# Interface mutations in a minibinder against an ankyrin repeat protein

## The starting design

The starting design was a helical minibinder of 68 residues, modelled against an ankyrin repeat domain-containing protein from the Bacteroidota/Chlorobiota group. All structures and binding effects described here were computed, and none was measured.

Target sequence: MDEYDAKVLIAFGETFSGNEELLNWLLNNGFQELAALSSSIRGSREAADWLMKNGYPHFVALDLAIDHNQDSYNWLMKNGYSFYATFADACNKDEMAIKWFQDNDLKVFLFLVAKINHFRDNQTFDYHKLRF

Starting binder sequence: MSREQYFRGLLRANELAASGDATEAELDRLSLEVLEEFVETEEFEEFSARERRSLREAVRRLRRKVEA

In silico complex, binder last:
Amino acid sequence: MDEYDAKVLIAFGETFSGNEELLNWLLNNGFQELAALSSSIRGSREAADWLMKNGYPHFVALDLAIDHNQDSYNWLMKNGYSFYATFADACNKDEMAIKWFQDNDLKVFLFLVAKINHFRDNQTFDYHKLRF
Amino acid sequence: MSREQYFRGLLRANELAASGDATEAELDRLSLEVLEEFVETEEFEEFSARERRSLREAVRRLRRKVEA
């Protein structure tokens, strides 16, 4: 994820709040893997399958690590994707991971953390309503 | 920061961690800063008029949230 320009990452982050304009921009500008990652994090098994088949297993592992999958977290760490593991830690409110992004002038990734967490909080609220 | 420095920092923070969390409000303020800086760049102007309008609305929405 650190290989993407800020423009691309900001567009990616806005897709978590349902911005279809920027989702289409990602698809039309050669960033379909980020559109798929957004869709996968937002619950699409089809998008997760696409990521796996198209050479993005580390994005699938990131998605799972955000959801507390320890095996996926360990896979990221062992396979040279510690940046993604740190990002998953930040999504799970690990103070040291958040501070690391702040200290390294990687604020755009904390913007992404906020967008993903806002999505997850709304999803949790929907779950509670469905428990009736 | 090297991966080794990151991991040693992670281990040290786990040993010394206080129970404080970054708040949603703190991340929202940081997100607003990121978006406000971006909409002043040449990269922002490369988006279509419709795309730029949606991003400006996102800025306004987040600013209202932060200032509430």

The binder's second helix lay across target Ile10, Lys107, Val108, Leu110 and Phe111. Its third helix sat beside target Lys7, while the following loop and fourth helix met target Glu14, Asn19, Glu21, Leu22 and Trp25. Each round mutated the best design so far, called the template, and was compared with it.

## Round 1: alanine 22 to valine

Binder Ala22, in the second helix, had no steady target contact. The change to valine was predicted to hurt binding. Valine reached target Ile98, but its branched side chain suits helices less well than alanine, which may have outweighed the added contact.

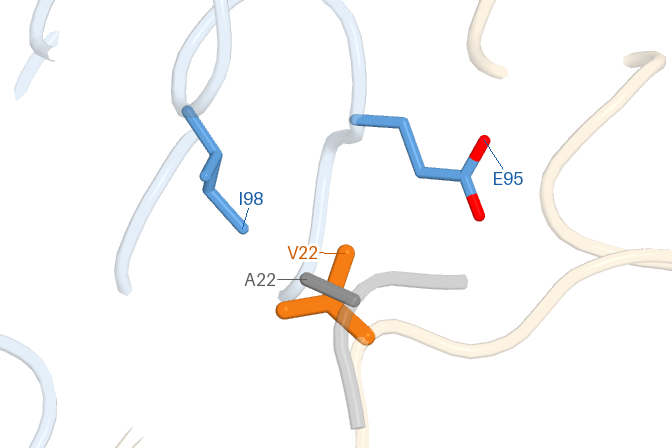
Alanine 22 to valine near target Glu95 and Ile98, with the old side chain gray, the new one orange and target residues blue. Each close-up shows one of several predicted models, with close polar atoms joined by dashes; a bond that most other predictions lack is treated as absent in the text.

## Round 2: phenylalanine 38 to valine

Binder Phe38, in the second helix, rested against target Lys7 and Ile10. The result with valine was much poorer predicted binding. No reliable binding arrangement emerged, probably because valine was too small to cover the same surface.

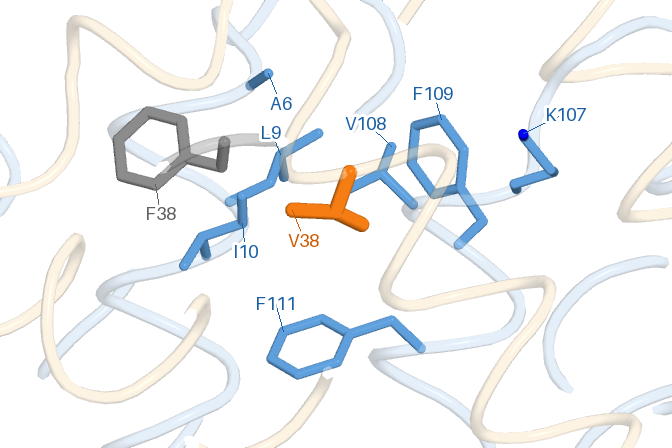
Phenylalanine 38 to valine, overlaid on the earlier pose, near target Ala6, Ile10, Val108 and Phe111.

## Round 3: glutamate 37 to aspartate and phenylalanine 38 to tyrosine

Binder Glu37 made no lasting contact, while neighbouring Phe38 touched target Lys7 and Ile10. The variant was predicted to bind far less strongly than the template, and could not be placed with confidence. Tyrosine's hydroxyl may have suited this nonpolar contact poorly, or aspartate may have weakened the helix; their effects could not be separated.

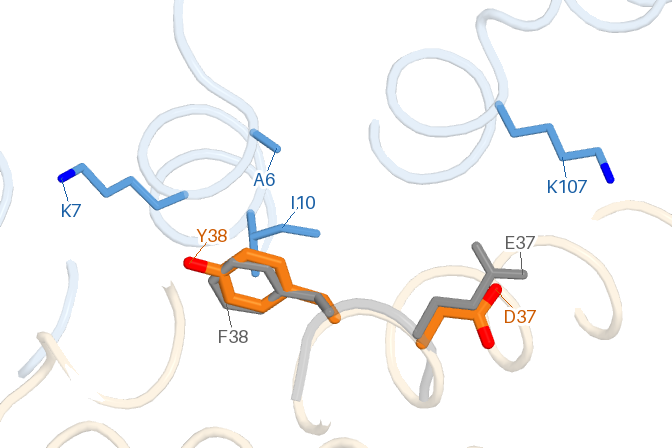
Glutamate 37 to aspartate and phenylalanine 38 to tyrosine, near target Ala6, Lys7, Ile10 and Lys107.

## Round 4: leucine 55 to methionine

Binder Leu55, in the fourth helix, lay against target Glu14 and Leu22. Methionine rendered the binder less potent in the prediction. It kept Leu22 but lost Glu14, suggesting that leucine's branched shape filled the space better.

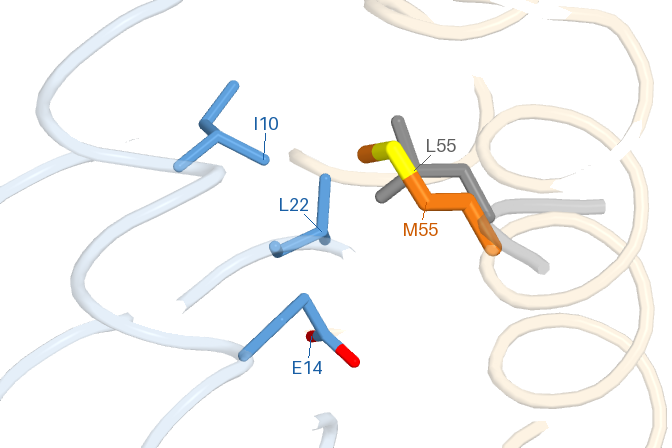
Leucine 55 to methionine beside target Ile10, Glu14 and Leu22.

## Round 5: leucine 35 to arginine

Binder Leu35, in the second helix, touched target Phe111. The binder bearing arginine was predicted to engage the target far less tightly, and no dependable pose was found. Burying a charge in this hydrophobic patch was the likely cost.

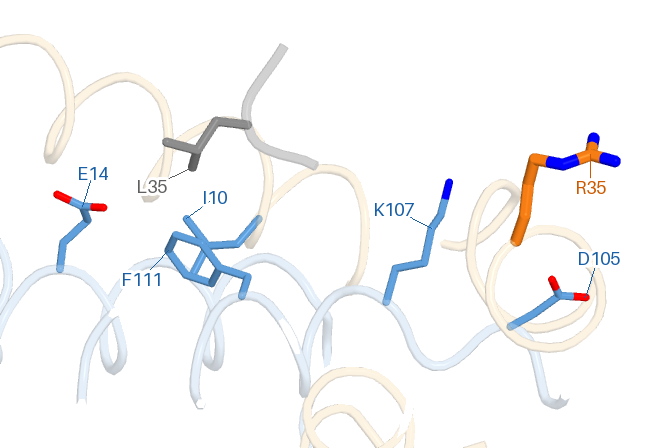
Leucine 35 to arginine, overlaid on the earlier pose, near target Ile10, Glu14 and Phe111.

## Round 6: alanine 13 to leucine

Binder Ala13, in the first helix, had no steady target contact. Leucine hurt predicted binding severely. It made no steady contact either, so the interface offered no explanation; the larger side chain may have crowded the binder's own fold.

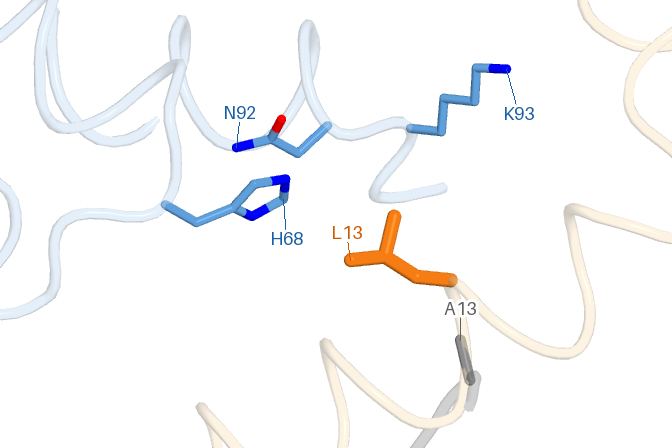
Alanine 13 to leucine, with the old binder overlaid on the new pose, near target His68, Asn92 and Lys93.

## Round 7: serine 19 to histidine and glutamate 43 to tryptophan

Binder Ser19, in a loop, grazed target Glu95. Glu43, in the third helix, touched target Lys7 and lay near the like-charged Asp5. The outcome was much poorer predicted binding. Histidine still grazed Glu95 and tryptophan touched Lys7, but the binder shifted on the target. The added bulk of either residue could have displaced it.

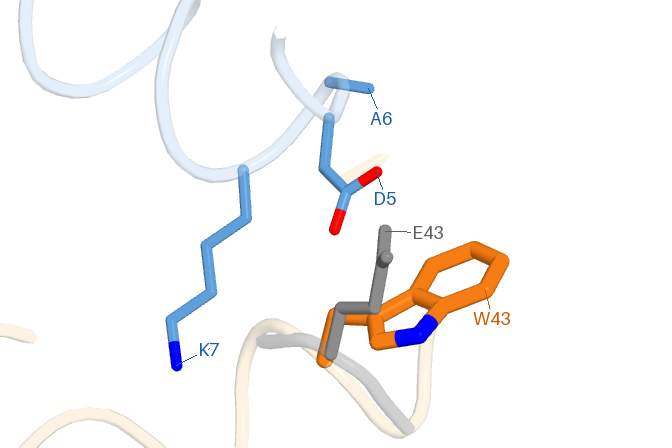
Glutamate 43 to tryptophan beside target Asp5, Ala6 and Lys7.

## Round 8: serine 31 to alanine

Binder Ser31, in the second helix, faced the ring of target Phe111. The alanine variant was predicted to bind more strongly and became the template. Alanine kept that contact, while binder Leu27 gained target Ile98 and binder Val34 lost target Ile10. Removing a hydroxyl from a nonpolar surface probably helped, as may alanine's preference for helices.

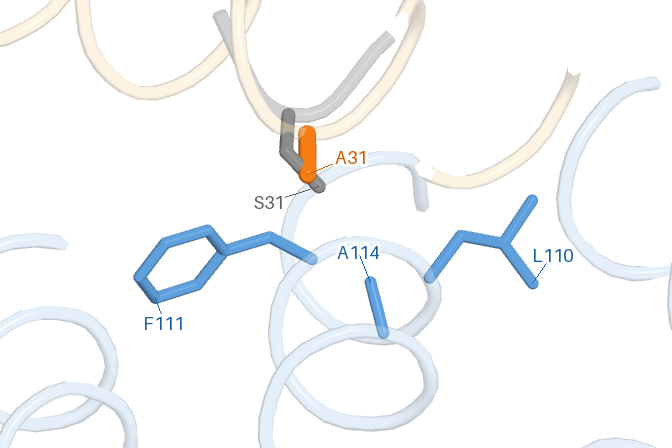
Serine 31 to alanine beside target Leu110, Phe111 and Ala114.

## Round 9: leucine 11 to isoleucine and glutamate 51 to aspartate

Binder Leu11, in the first helix, touched target Met96, and Glu51, in the fourth, lay on target Leu22 and Trp25. Together the mutations made the binder far less potent in the prediction. Isoleucine only brushed Met96, and binder Leu55 lost target Glu14. The shorter aspartate kept Leu22 but lost Trp25 and sat near target Glu21. Lost packing and charge repulsion may both have contributed, though neither mutation was tested alone.

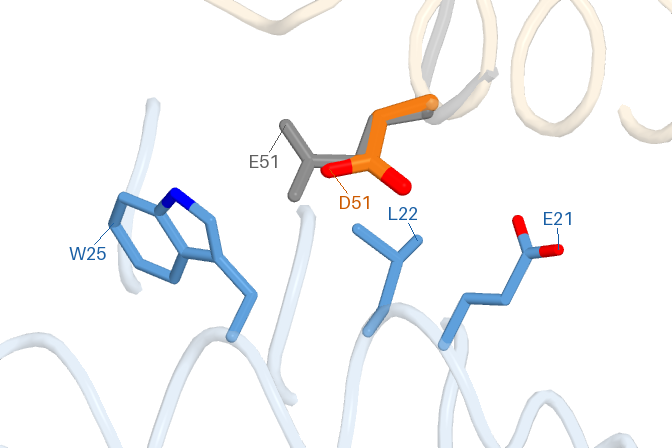
Glutamate 51 to aspartate beside target Glu21, Leu22 and Trp25.

## Round 10: leucine 30 to valine

In the template, Leu30 of the second helix touched target Gln102 and Lys107. The binder bearing valine was predicted to engage the target more tightly and was carried forward. Valine kept Lys107 and exchanged Gln102 for Leu110, while binder Thr23 reached target Lys93. The smaller side chain may have let the helix settle better onto the hydrophobic surface.

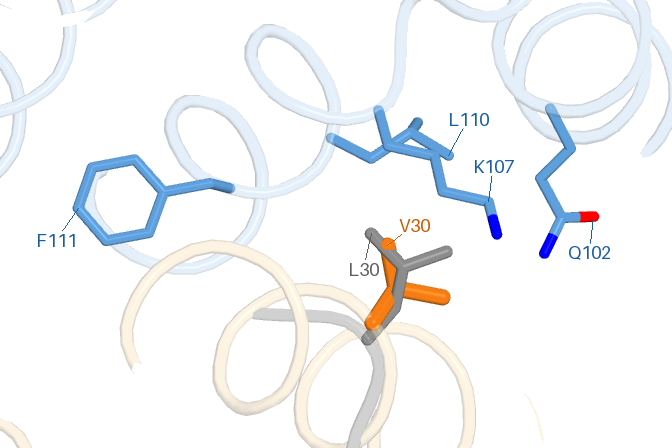
Leucine 30 to valine among target Gln102, Lys107, Leu110 and Phe111.

## Round 11: phenylalanine 47 to methionine

Binder Phe47, in the loop before the fourth helix, bridged target Lys7, Leu22 and Trp25. The change to methionine hurt predicted binding badly. Only Trp25 remained in contact, suggesting that a flexible chain could not replace the broad ring. Elsewhere, binder Thr23 lost target Lys93, while Val34 regained target Ile10 and Lys65 hydrogen-bonded to target His118.

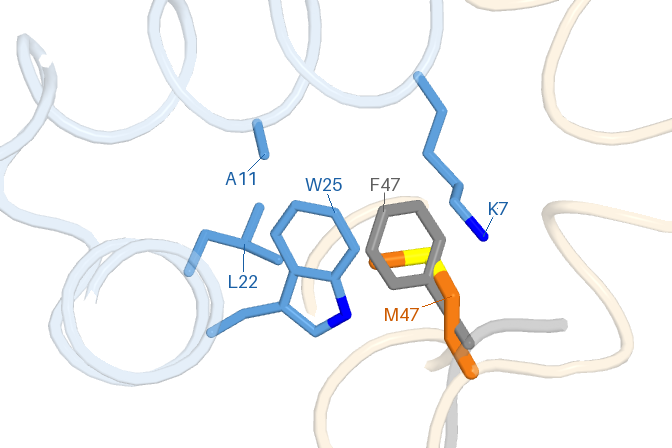
Phenylalanine 47 to methionine among target Lys7, Ala11, Leu22 and Trp25.

## Round 12: tyrosine 6 to leucine and threonine 23 to tryptophan

Binder Tyr6, in the first helix, touched target Met96 and Trp100. Thr23, in the second, touched target Lys93 and hydrogen-bonded to Glu95. Predicted binding was essentially unaffected, and the template was retained. Leucine made no steady contact, and tryptophan lay on target Ile98 instead of threonine's partners. Binder Val34 gained target Ile10 and Leu27 lost target Val113, so gains and losses may have cancelled.

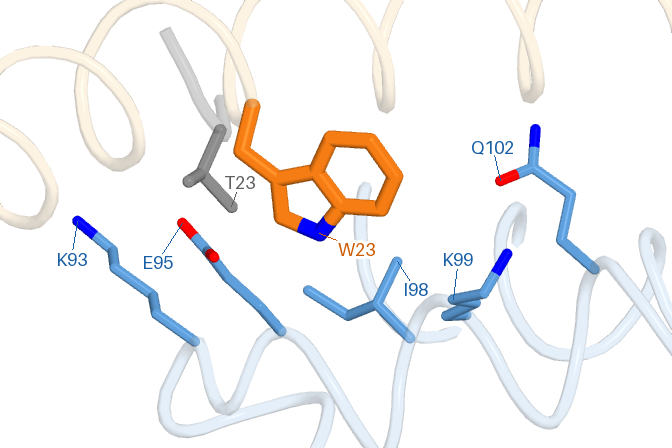
Threonine 23 to tryptophan near target Lys93, Glu95 and Ile98.

## Round 13: glutamate 33 to valine

Binder Glu33, in the second helix, formed a salt bridge with target Lys107. The valine variant was predicted to bind about as strongly as the template and was not adopted. Valine had no lasting target contact, so the bridge apparently added little, as is common for ion pairs exposed to water.

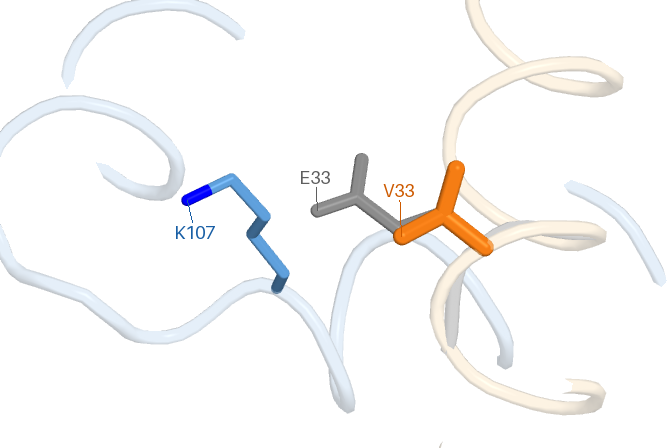
Glutamate 33 to valine beside target Lys107.

## Round 14: arginine 50 to asparagine

Binder Arg50, in the fourth helix, lay against target Glu21 and formed a salt bridge with it. Asparagine left the binder about equally potent in the prediction, and the template stood. It only skimmed Glu21, suggesting that this charge pair was also dispensable.

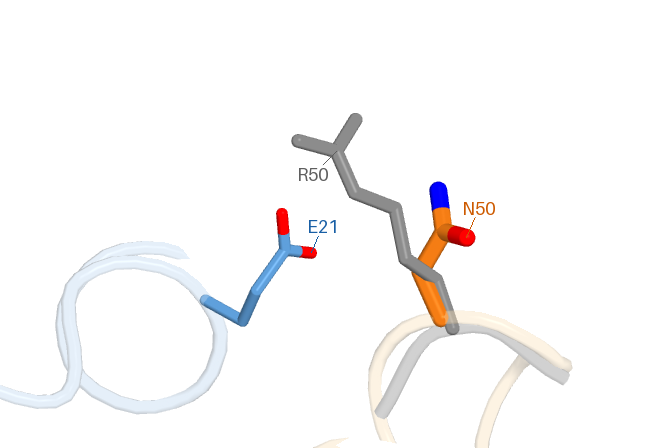
Arginine 50 to asparagine beside target Glu21.

## Round 15: phenylalanine 47 to serine

The template's Phe47 still spanned target Lys7, Leu22 and Trp25. The binder bearing serine was predicted to engage the target far less tightly, and its position became uncertain. Like methionine, serine probably failed to fill a site suited to a large ring, and it also introduced polarity.

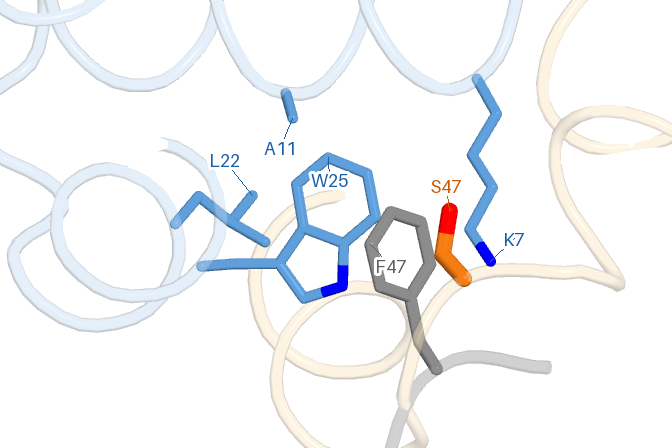
Phenylalanine 47 to serine, overlaid on the earlier pose, among target Lys7, Ala11, Leu22 and Trp25.

## Round 16: threonine 23 to isoleucine and glutamate 43 to glutamine

Binder Thr23 touched target Lys93 and hydrogen-bonded to Glu95, while Glu43 rested on target Lys7. The pair helped predicted binding, and the variant became the template. Isoleucine lay against both Lys93 and Glu95, and binder Glu24 also reached Lys93. Glutamine kept Lys7 and added a hydrogen bond to its backbone. Better nonpolar packing, the new bond or less negative charge near target Asp5 could each have helped, but neither mutation was isolated.

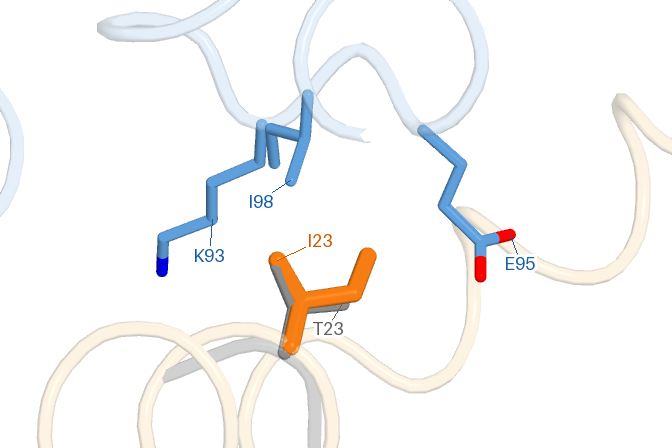
Threonine 23 to isoleucine beside target Lys93, Glu95 and Ile98.

## Round 17: arginine 50 to histidine

Binder Arg50 retained its packing and salt bridge with target Glu21. The change to histidine was roughly neutral for predicted binding and was not kept. Histidine touched Glu21 and hydrogen-bonded to it. Together with the asparagine result, this suggested a tolerant position.

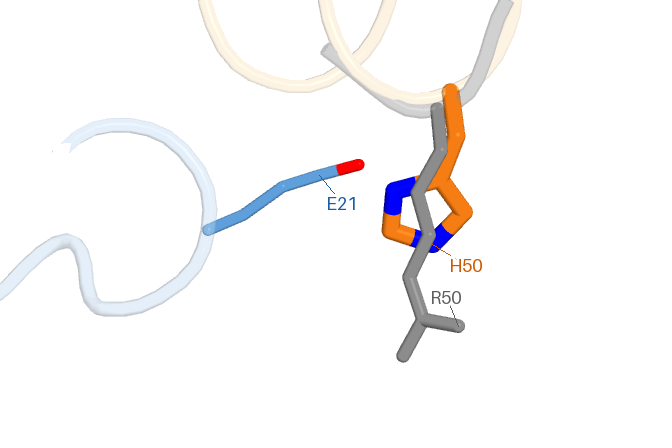
Arginine 50 to histidine beside target Glu21.

## The final design

The best design came from round 16 and carried four mutations: threonine 23 to isoleucine, leucine 30 to valine, serine 31 to alanine and glutamate 43 to glutamine. It was predicted to bind far better than the starting design, and its interface was modelled with confidence.

Final binder sequence: MSREQYFRGLLRANELAASGDAIEAELDRVALEVLEEFVETEQFEEFSARERRSLREAVRRLRRKVEA

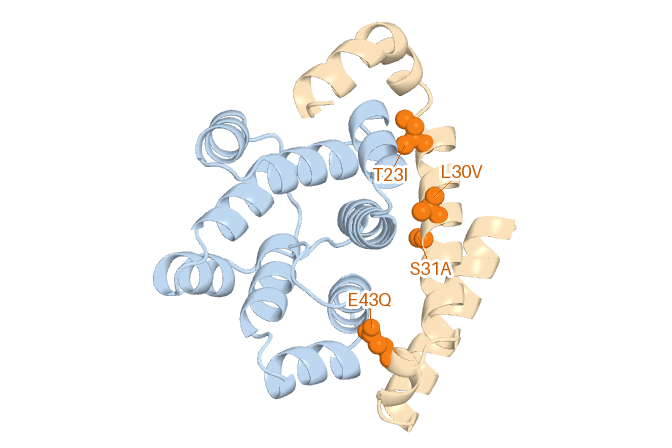
The final complex, with the target pale blue, the binder pale orange and side chains that differ from the start shown as orange spheres.

## What the target wants from a binder

The predictions favored two phenylalanine anchors: binder position 38 against target Lys7 and Ile10, and position 47 across target Lys7, Leu22 and Trp25. They also favored leucine at 35, against target Ile10 and Phe111, and at 55, against target Glu14 and Leu22. Along target Leu110 and Phe111, smaller nonpolar side chains were preferred, with valine at binder position 30 and alanine at 31. Isoleucine 23 and glutamine 43 were supported only as a pair, while the salt bridges from positions 33 and 50 were individually dispensable.

The predictions argued against shrinking either anchor, placing a charge at 35, or enlarging alanines 13 and 22. Tyrosine 38, tryptophan 43 and aspartate 51 were also suspect, although each appeared only alongside another mutation. Overall, the modelled target rewarded well-fitted hydrophobic packing more than surface charge pairing.